Target, an Imm6 family immunity protein from Bacillaceae (possibly one domain of it): MDNILIDNLQKEAKVGFVLTVAEKVFSVISKDDESYPDGREALDKCWLWVESHAVTGDELYELIDNADFTGISEFSEEEENLSIARIWSLLVDAVAYTSWEAYKNEEVKYLPQSLESITTDSIITFLNSAVETSFVKVEAQKNGKSL
Starting binder, a minibinder of 94 residues: NKEFRRIKRQLFKILLNYIKSEEVLKQLREVIRMAKKIFKNGTPSQKEIAVELLEELKDEIIEIINSTDDIEEAKEKIREVISKYGKKIKEVAQ

Folding the sequences together gives this model.
């Protein structure tokens, strides 16, 4: 078995785990929300990278932050509801991790500066942030407790 | 400008994670809106100064977070620093 294939499977599995959590966090955002299509597109492109690497690190990064100020980081920054702002911030973190793995897979020389501190330990930080936010509380309120 | 976008995101992430205050975030939004106007309409020199001021703002906020144990005291100090740099950013735009 090729060691490169094993390493790629480990990367994609790590990203897939992060994206599974991100999907649950994103489920709090209403499909009628003006920002929903952008969040949906961002996650869909991350999954496309997991499935086939058909998206570049640059393309994924542009979904977060771009010169036109249309990236999903703007939604976190402009959101007045702190719980919803945290949801968008977690979505940004998930896309950033995917972009970081994509850049590593491409062996690029330079990363956007905001990605330079990411490691695989960032997955643990992301999970802790997801638990610490209101997404579990908001999800329970949204669905009503089934107890 | 890549530098402006980076410092903007850093500022919001720090305050969202640490302070969790609607009032403080609202003040930061006002400063950032002024900075965005500089990046749309300003000279290269005005843009450079705006980035430097926002980097200084970040450094002061981090220092307050690290040196102030009482969260309500930290919030008030951060509001004052945001106001100070808001005035400086406004002056750059003139």
């Amino acid at each position: 078995m090729d060691n490169i294939l094993i390493d790629n499977l480990q990367k994609e599995a790590k990203v897939g785990f992060v994206l599974t959590v991100a999907e649950k966090v994103f489920s709090v955002i209403s499909k009628d929300d003006e920002s929903y299509p952008d969040g949906r597109e961002a996650l869909d492109k991350c999954w496309l990278w997991v499935e086939s690497h058909a998206v570049t690190g640059d393309e994924l990064y542009e979904l977060i932050d771009n010169a036109d100020f249309t990236g999903i980081s703007e939604f976190s920054e402009e959101e007045e509801n702190l719980s919803i702002a945290r949801i968008w911030s977690l979505l940004v973190d998930a896309v950033a991790y995917t972009s970081w793995e994509a850049y590593k897979n491409e062996e690029v020389k330079y990363l956007p500066q905001s990605l330079e501190s990411i490691t695989t330990d960032s997955i643990i930080t992301f999970l802790n942030s997801a638990v610490e936010t209101s997404f579990v509380k908001v999800e329970a309120q949204k669905n009503g407790k089934s107890l | 400008n890549k530098e402006f976008r980076r410092i903007k995101r850093q500022l919001f992430k720090i305050l969202l994670n640490y302070i969790k205050s609607e009032e403080v975030l609202k003040q930061l939004r006002e400063v950032i809106r002024m900075a965005k106007k500089i990046f749309k309409n300003g000279t290269p020199s005005q843009k450079e100064i705006a980035v430097e001021l926002l980097e200084e703002l970040k450094d002061e906020i981090i220092e307050i977070i690290n040196s102030t144990d009482d969260i309500e005291e930290a919030k008030e100090k951060i509001r004052e620093v945001i106001s100070k740099y808001g005035k400086k950013i406004k002056e750059v735009a003139q």

The site on the target is built mostly from helices, with a loop beside them. It is rich in acid: Glu74, Glu77, Glu78 and Asp93 lie in helices, and Asp65, Glu79 and Glu80 in loops. Among these charges are a greasy loop residue, Phe69, a patch around Leu82 and Ala85, a basic residue, Arg86, and a polar pair, Gln113 and Ser114.

The binder meets this surface with its first two helices. On helix 1, Phe4 and Arg5 sit near the Phe69 loop, Arg6 and Arg9 reach the polar pair, Lys8 and Lys13 pair with acids, and Leu16 lies against Ala85 and Arg86. Helix 2 adds Glu22, Arg29 and Lys36. Structures and outcomes alike are computed estimates, and only experiments could confirm them.

Each trial below changes the parent, meaning the best design so far. Before reading on from each mutation, try to guess its outcome.

Trial 1 makes two mutations: arginine 5 to glutamine and arginine 29 to methionine. In the parent, Arg5 forms a salt bridge with Asp65 and touches Asn66, Ala67 and Phe69. Arg29, on helix 2, hydrogen-bonds to the backbone of Glu77 and Glu79. The pair is predicted to be neutral, and the parent stays. Gln5 keeps Asp65 and Phe69 and hydrogen-bonds to the backbone of Asn66, while Met29 lies against Glu78, Glu79 and Glu80. The new contacts may offset the lost charge, though the pair cannot show what either mutation does alone.

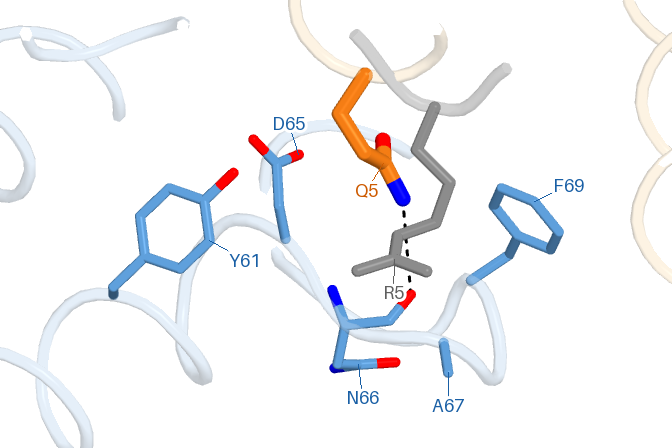
Arginine 5 to glutamine, near target residues Tyr61, Asp65, Asn66, Ala67 and Phe69, with the old side chain gray, the new one orange and the target's residues blue. In every panel, a dashed line is a polar contact in that particular model; a bond that most other predictions lack is treated as absent in the text.

Trial 2 changes leucine 16 to glutamine. Leu16 sits on helix 1 and rests against the target's Ala85 and Arg86. The mutation is expected to hurt badly, so the parent is kept. The model finds no placement it trusts for the variant, which leaves no new contacts to read. A likely reason is that a polar side chain replaces a greasy one beside Ala85.

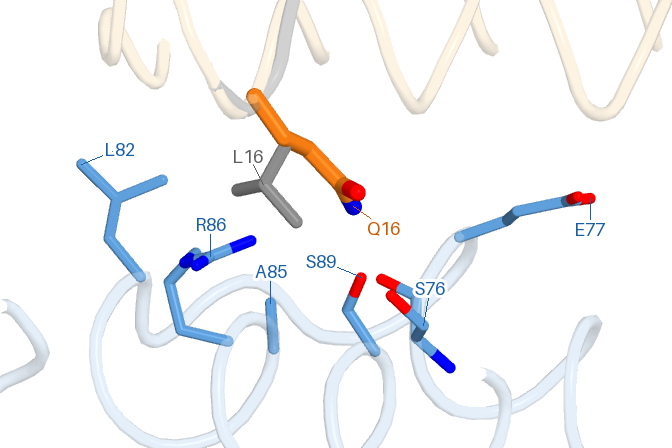
Leucine 16 to glutamine, laid onto the earlier design's pose, near target residues Ser76, Glu77, Leu82, Ala85, Arg86 and Ser89.

Trial 3 returns to positions 5 and 29, with arginine 5 to serine and arginine 29 to glutamate. The parent's Arg5 still holds Asp65 and its loop neighbours, and Arg29 still bonds to the backbone of Glu77 and Glu79. Predicted binding is far weaker, and neither mutation is carried forward. No reliable pose emerges. Glu29 would bring negative charge to an acidic stretch, and Ser5 is too short to replace arginine's reach; either could contribute, but the trial does not separate them.

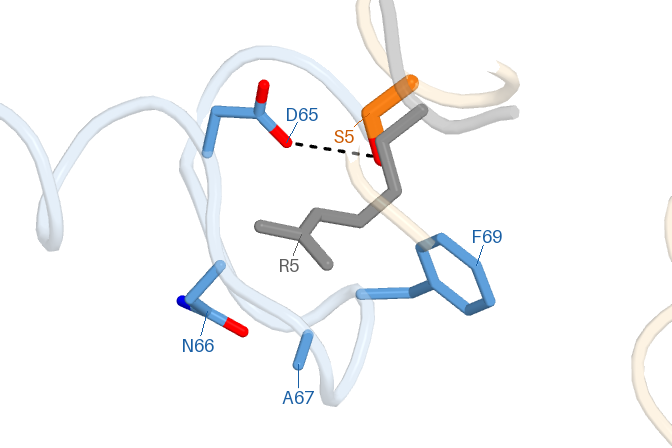
Arginine 5 to serine, near target residues Asp65, Asn66, Ala67 and Phe69.

Trial 4 pairs arginine 5 to tyrosine with lysine 36 to glutamate. Arg5 has the contacts already described; Lys36, on helix 2, touches Phe69 and forms a salt bridge with Glu74. The result is a large predicted loss, and the parent stands. The variant's position on the target is too uncertain to interpret. Both mutations remove a positive charge that faces an acid, and Glu36 would put like charge near Glu74, which probably matters, though the share of each is unknown.

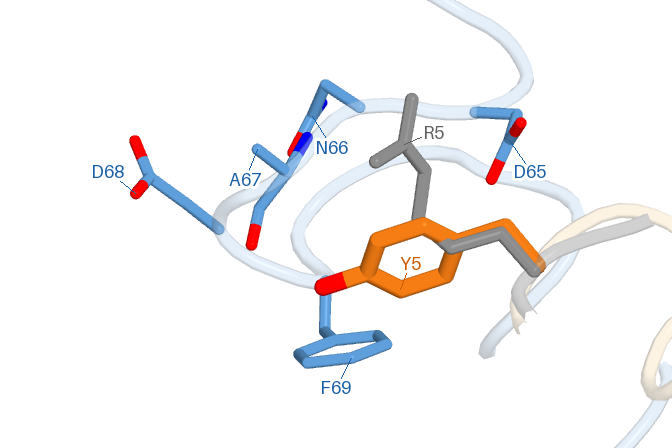
Arginine 5 to tyrosine, laid onto the earlier design's pose, near target residues Asp65, Asn66, Ala67, Asp68 and Phe69.

Trial 5 changes phenylalanine 4 to isoleucine. Phe4, near the start of helix 1, lies against the target's Phe69, one aromatic ring meeting another. The variant is predicted to bind much more weakly, and the parent remains. Ile4 makes no lasting contact with the target, even though Lys8 now touches Glu77 and Lys40 touches Phe69. Isoleucine is greasy but smaller and not aromatic, which may be why it cannot stand in here.

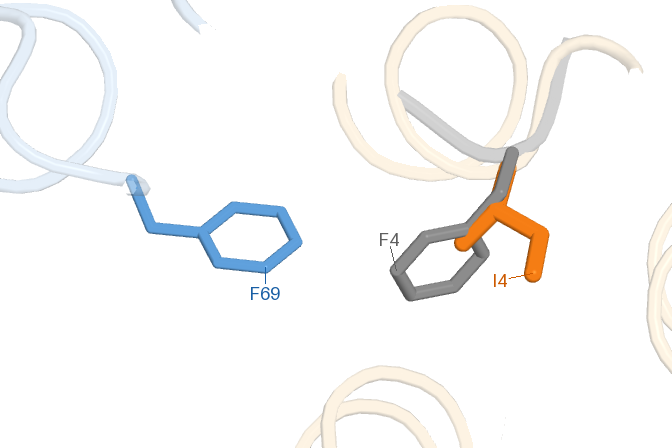
Phenylalanine 4 to isoleucine, near target residue Phe69.

Trial 6 combines arginine 5 to lysine with glutamate 22 to proline. Arg5 holds Asp65 and the loop around it, while Glu22, on helix 2, touches Leu82. This pair is predicted to be strongly deleterious, so the parent is unchanged. Again the model gives no dependable pose. Lysine keeps the positive charge, so charge alone does not explain the result, and the two mutations cannot be told apart.

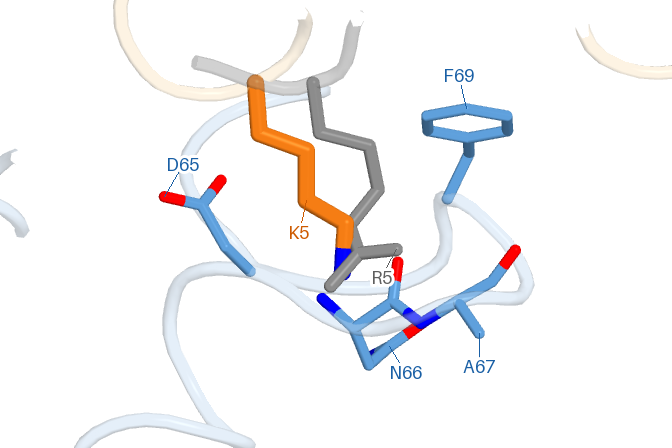
Arginine 5 to lysine, near target residues Asp65, Asn66, Ala67 and Phe69.

Trial 7 changes leucine 16 to tyrosine, at the spot where Leu16 meets Ala85 and Arg86. Predicted binding drops sharply, and leucine stays. The variant has no trustworthy pose. Tyrosine is larger than leucine and carries a polar group, so it may fit this patch poorly.

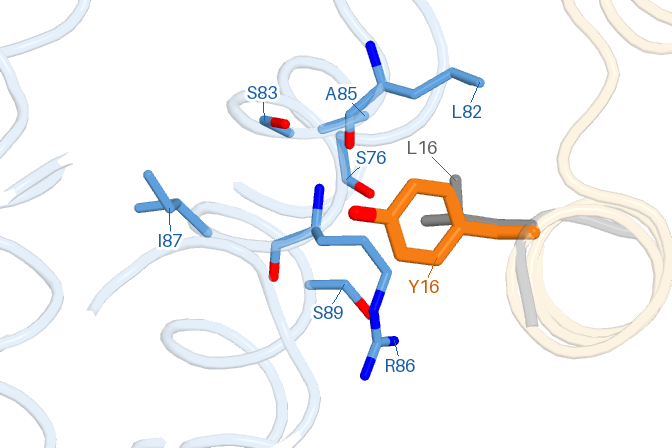
Leucine 16 to tyrosine, laid onto the earlier design's pose, near target residues Ser76, Leu82, Ser83, Ala85, Arg86, Ile87 and Ser89.

Trial 8 changes arginine 5 to isoleucine, with no partner this time. At stake are the salt bridge with Asp65 and the contacts with Asn66, Ala67 and Phe69. The mutation is expected to help, and Ile5 enters the parent. Yet Ile5 touches only Asp65. Arg9 takes up a salt bridge with Asp65 and gives up its hydrogen bond to Tyr61. That new salt bridge may compensate in part, but the contacts do not really explain a gain.

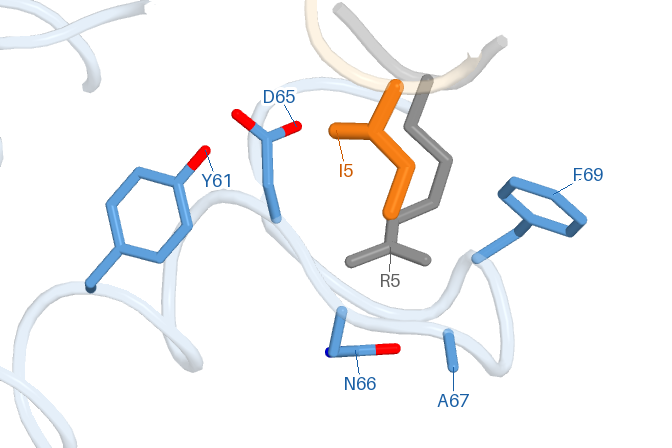
Arginine 5 to isoleucine, near target residues Tyr61, Asp65, Asn66, Ala67 and Phe69.

Trial 9 makes two mutations: arginine 6 to phenylalanine and lysine 20 to glutamate. Arg6, on helix 1, touches and hydrogen-bonds to Gln113. Lys20, in the loop after that helix, sits near the target's Arg86, positive beside positive. The result is a predicted gain, and both mutations are carried forward. Phe6 lies against Gln113 and Ser114, and Glu20 forms a salt bridge with Arg86. Swapping a like charge for an opposite one plausibly helps, but the gain belongs to the pair.

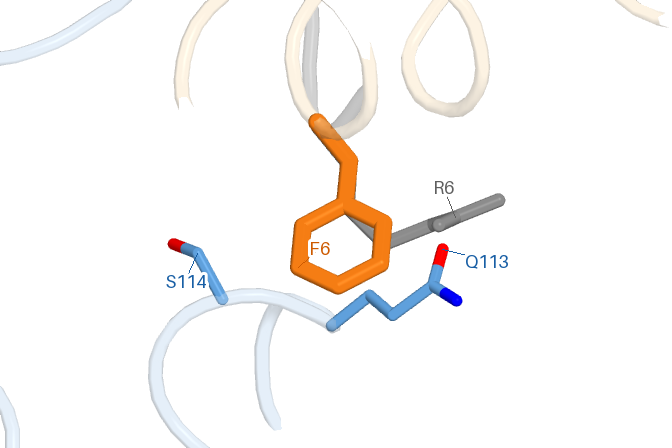
Arginine 6 to phenylalanine, near target residues Gln113 and Ser114.

Trial 10 changes lysine 13 to arginine. Lys13, on helix 1, forms a salt bridge with Asp93. Predicted binding is essentially unchanged, and the parent keeps lysine. Arg13 makes the same salt bridge, which fits the idea that positive charge is what counts here.

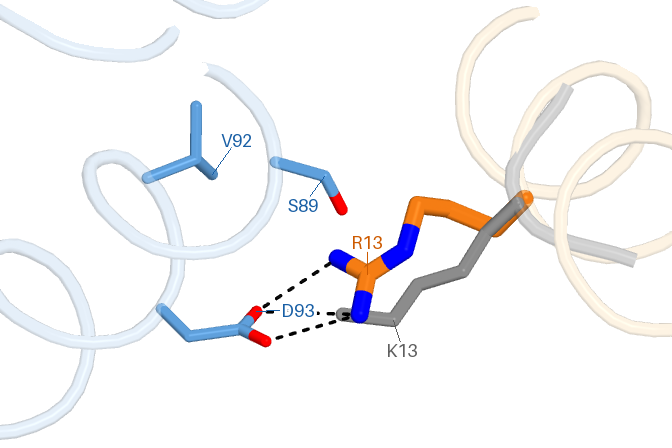
Lysine 13 to arginine, near target residues Ser89, Val92 and Asp93.

Trial 11 changes arginine 9 to methionine. In the current parent, Arg9 forms a salt bridge with Asp65, hydrogen-bonds to Ser114 and touches Ser73. The variant is predicted to bind more weakly, so arginine is retained. Met9 still touches Asp65 but has no charge to pair with it. Lys8 picks up a salt bridge with Asp65 and Lys13 a hydrogen bond to Ser89, apparently not enough to make up the loss.

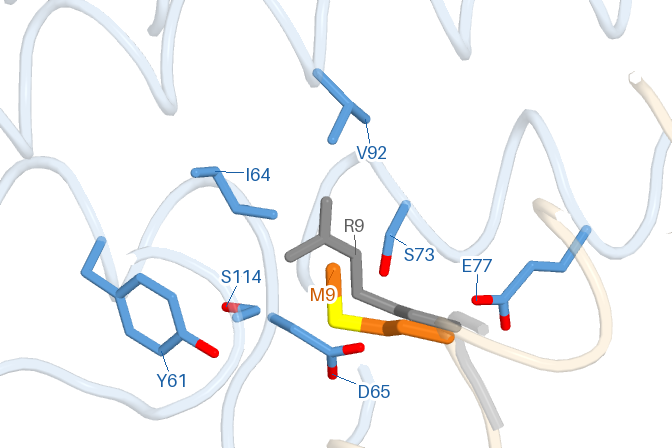
Arginine 9 to methionine, near target residues Tyr61, Ile64, Asp65, Ser73, Glu77, Val92 and Ser114.

Trial 12 tests glutamate 22 to proline by itself. Glu22 touches Leu82 from helix 2. The mutation is predicted to be neutral, and glutamate stays. Pro22 touches Leu82 as well, which may be all this position contributes. Proline is therefore tolerated in this parent, which shifts some suspicion for trial 6 onto Lys5, although the parent was different then.

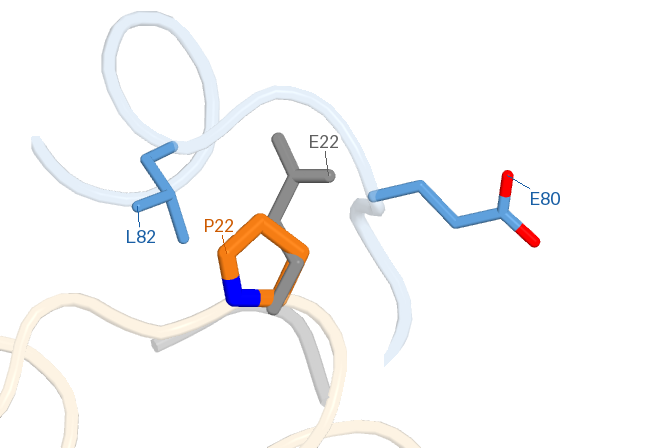
Glutamate 22 to proline, near target residues Glu80 and Leu82.

Trial 13 changes isoleucine 5 back to arginine, now with Phe6 and Glu20 in place. Ile5 touches only Asp65. Predicted binding is stronger, and Arg5 joins the parent. It recovers the salt bridge with Asp65 and the contacts with Asn66, Ala67 and Phe69, while Arg9 regains its hydrogen bond to Tyr61. The opposite swap also scored as a gain in trial 8, so the preference may depend on the neighbouring residues, and the contacts cannot settle why.

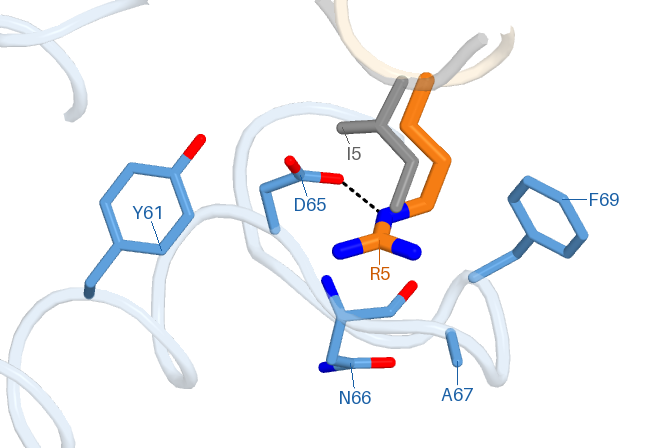
Isoleucine 5 to arginine, near target residues Tyr61, Asp65, Asn66, Ala67 and Phe69.

Trial 14 changes isoleucine 32 to valine. Ile32 is on helix 2 and has no lasting contact with the target. No real change in binding is predicted, and isoleucine stays. Val32 has no lasting contact either, so a neutral result is unsurprising for so similar a side chain.

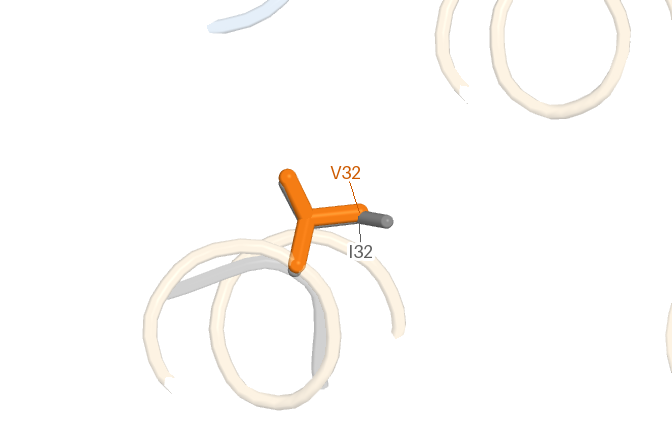
Isoleucine 32 to valine, with no target residue close enough to be drawn.

Trial 15 tries leucine 16 to glutamine again, in the improved parent. Leu16 still rests against Ala85 and Arg86. The mutation is again expected to hurt badly, and the parent holds. Here the new contact can be read: Gln16 hydrogen-bonds to the backbone of Ser76 but loses Ala85 and Arg86. One polar bond seems a poor trade for the greasy contact.

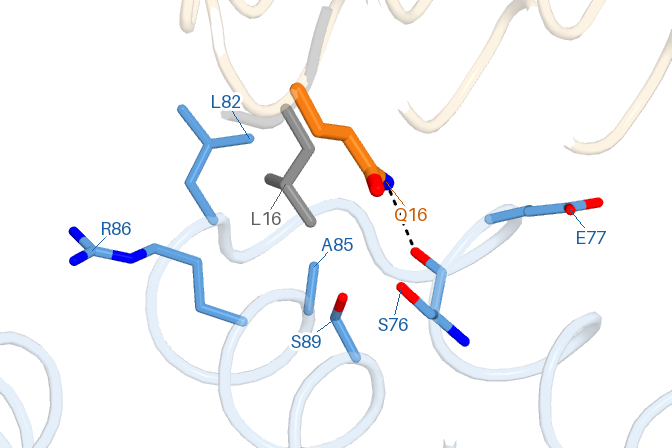
Leucine 16 to glutamine, near target residues Ser76, Glu77, Leu82, Ala85, Arg86 and Ser89.

The best design is the parent left by trial 13. It differs from the start only by Phe6 and Glu20, since position 5 is arginine again, and it is predicted to bind far more tightly than the start: NKEFRFIKRQLFKILLNYIESEEVLKQLREVIRMAKKIFKNGTPSQKEIAVELLEELKDEIIEIINSTDDIEEAKEKIREVISKYGKKIKEVAQ

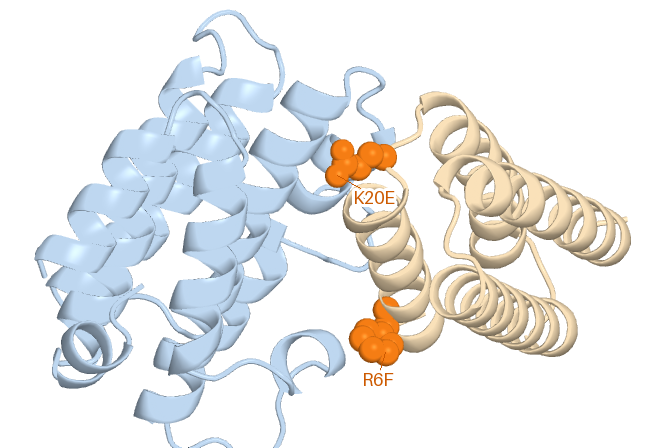
The whole final complex, with the target pale blue, the binder pale orange and the side chains that differ from the start shown as orange spheres.

What, then, do the predictions favor against this target? Helix 1 carries most of the interface. Position 4 wants an aromatic side chain against Phe69, and isoleucine falls short. Position 16 wants leucine; glutamine and tyrosine both fare far worse. Position 9 favors arginine over methionine, and position 13 accepts lysine or arginine opposite Asp93. At position 5 arginine is the choice in the final background, but isoleucine once helped and glutamine was tolerated alongside Met29, so a positive charge is not strictly required there. Phenylalanine at 6 and glutamate at 20 are favored as a pair, the latter facing Arg86.

On helix 2, position 22 tolerates proline, and position 29 tolerates methionine when Gln5 is present. Avoid polar or bulkier replacements for Leu16, and be wary of adding negative charge at 29 or 36, near the target's acids, although those two mutations were tried only alongside changes at position 5.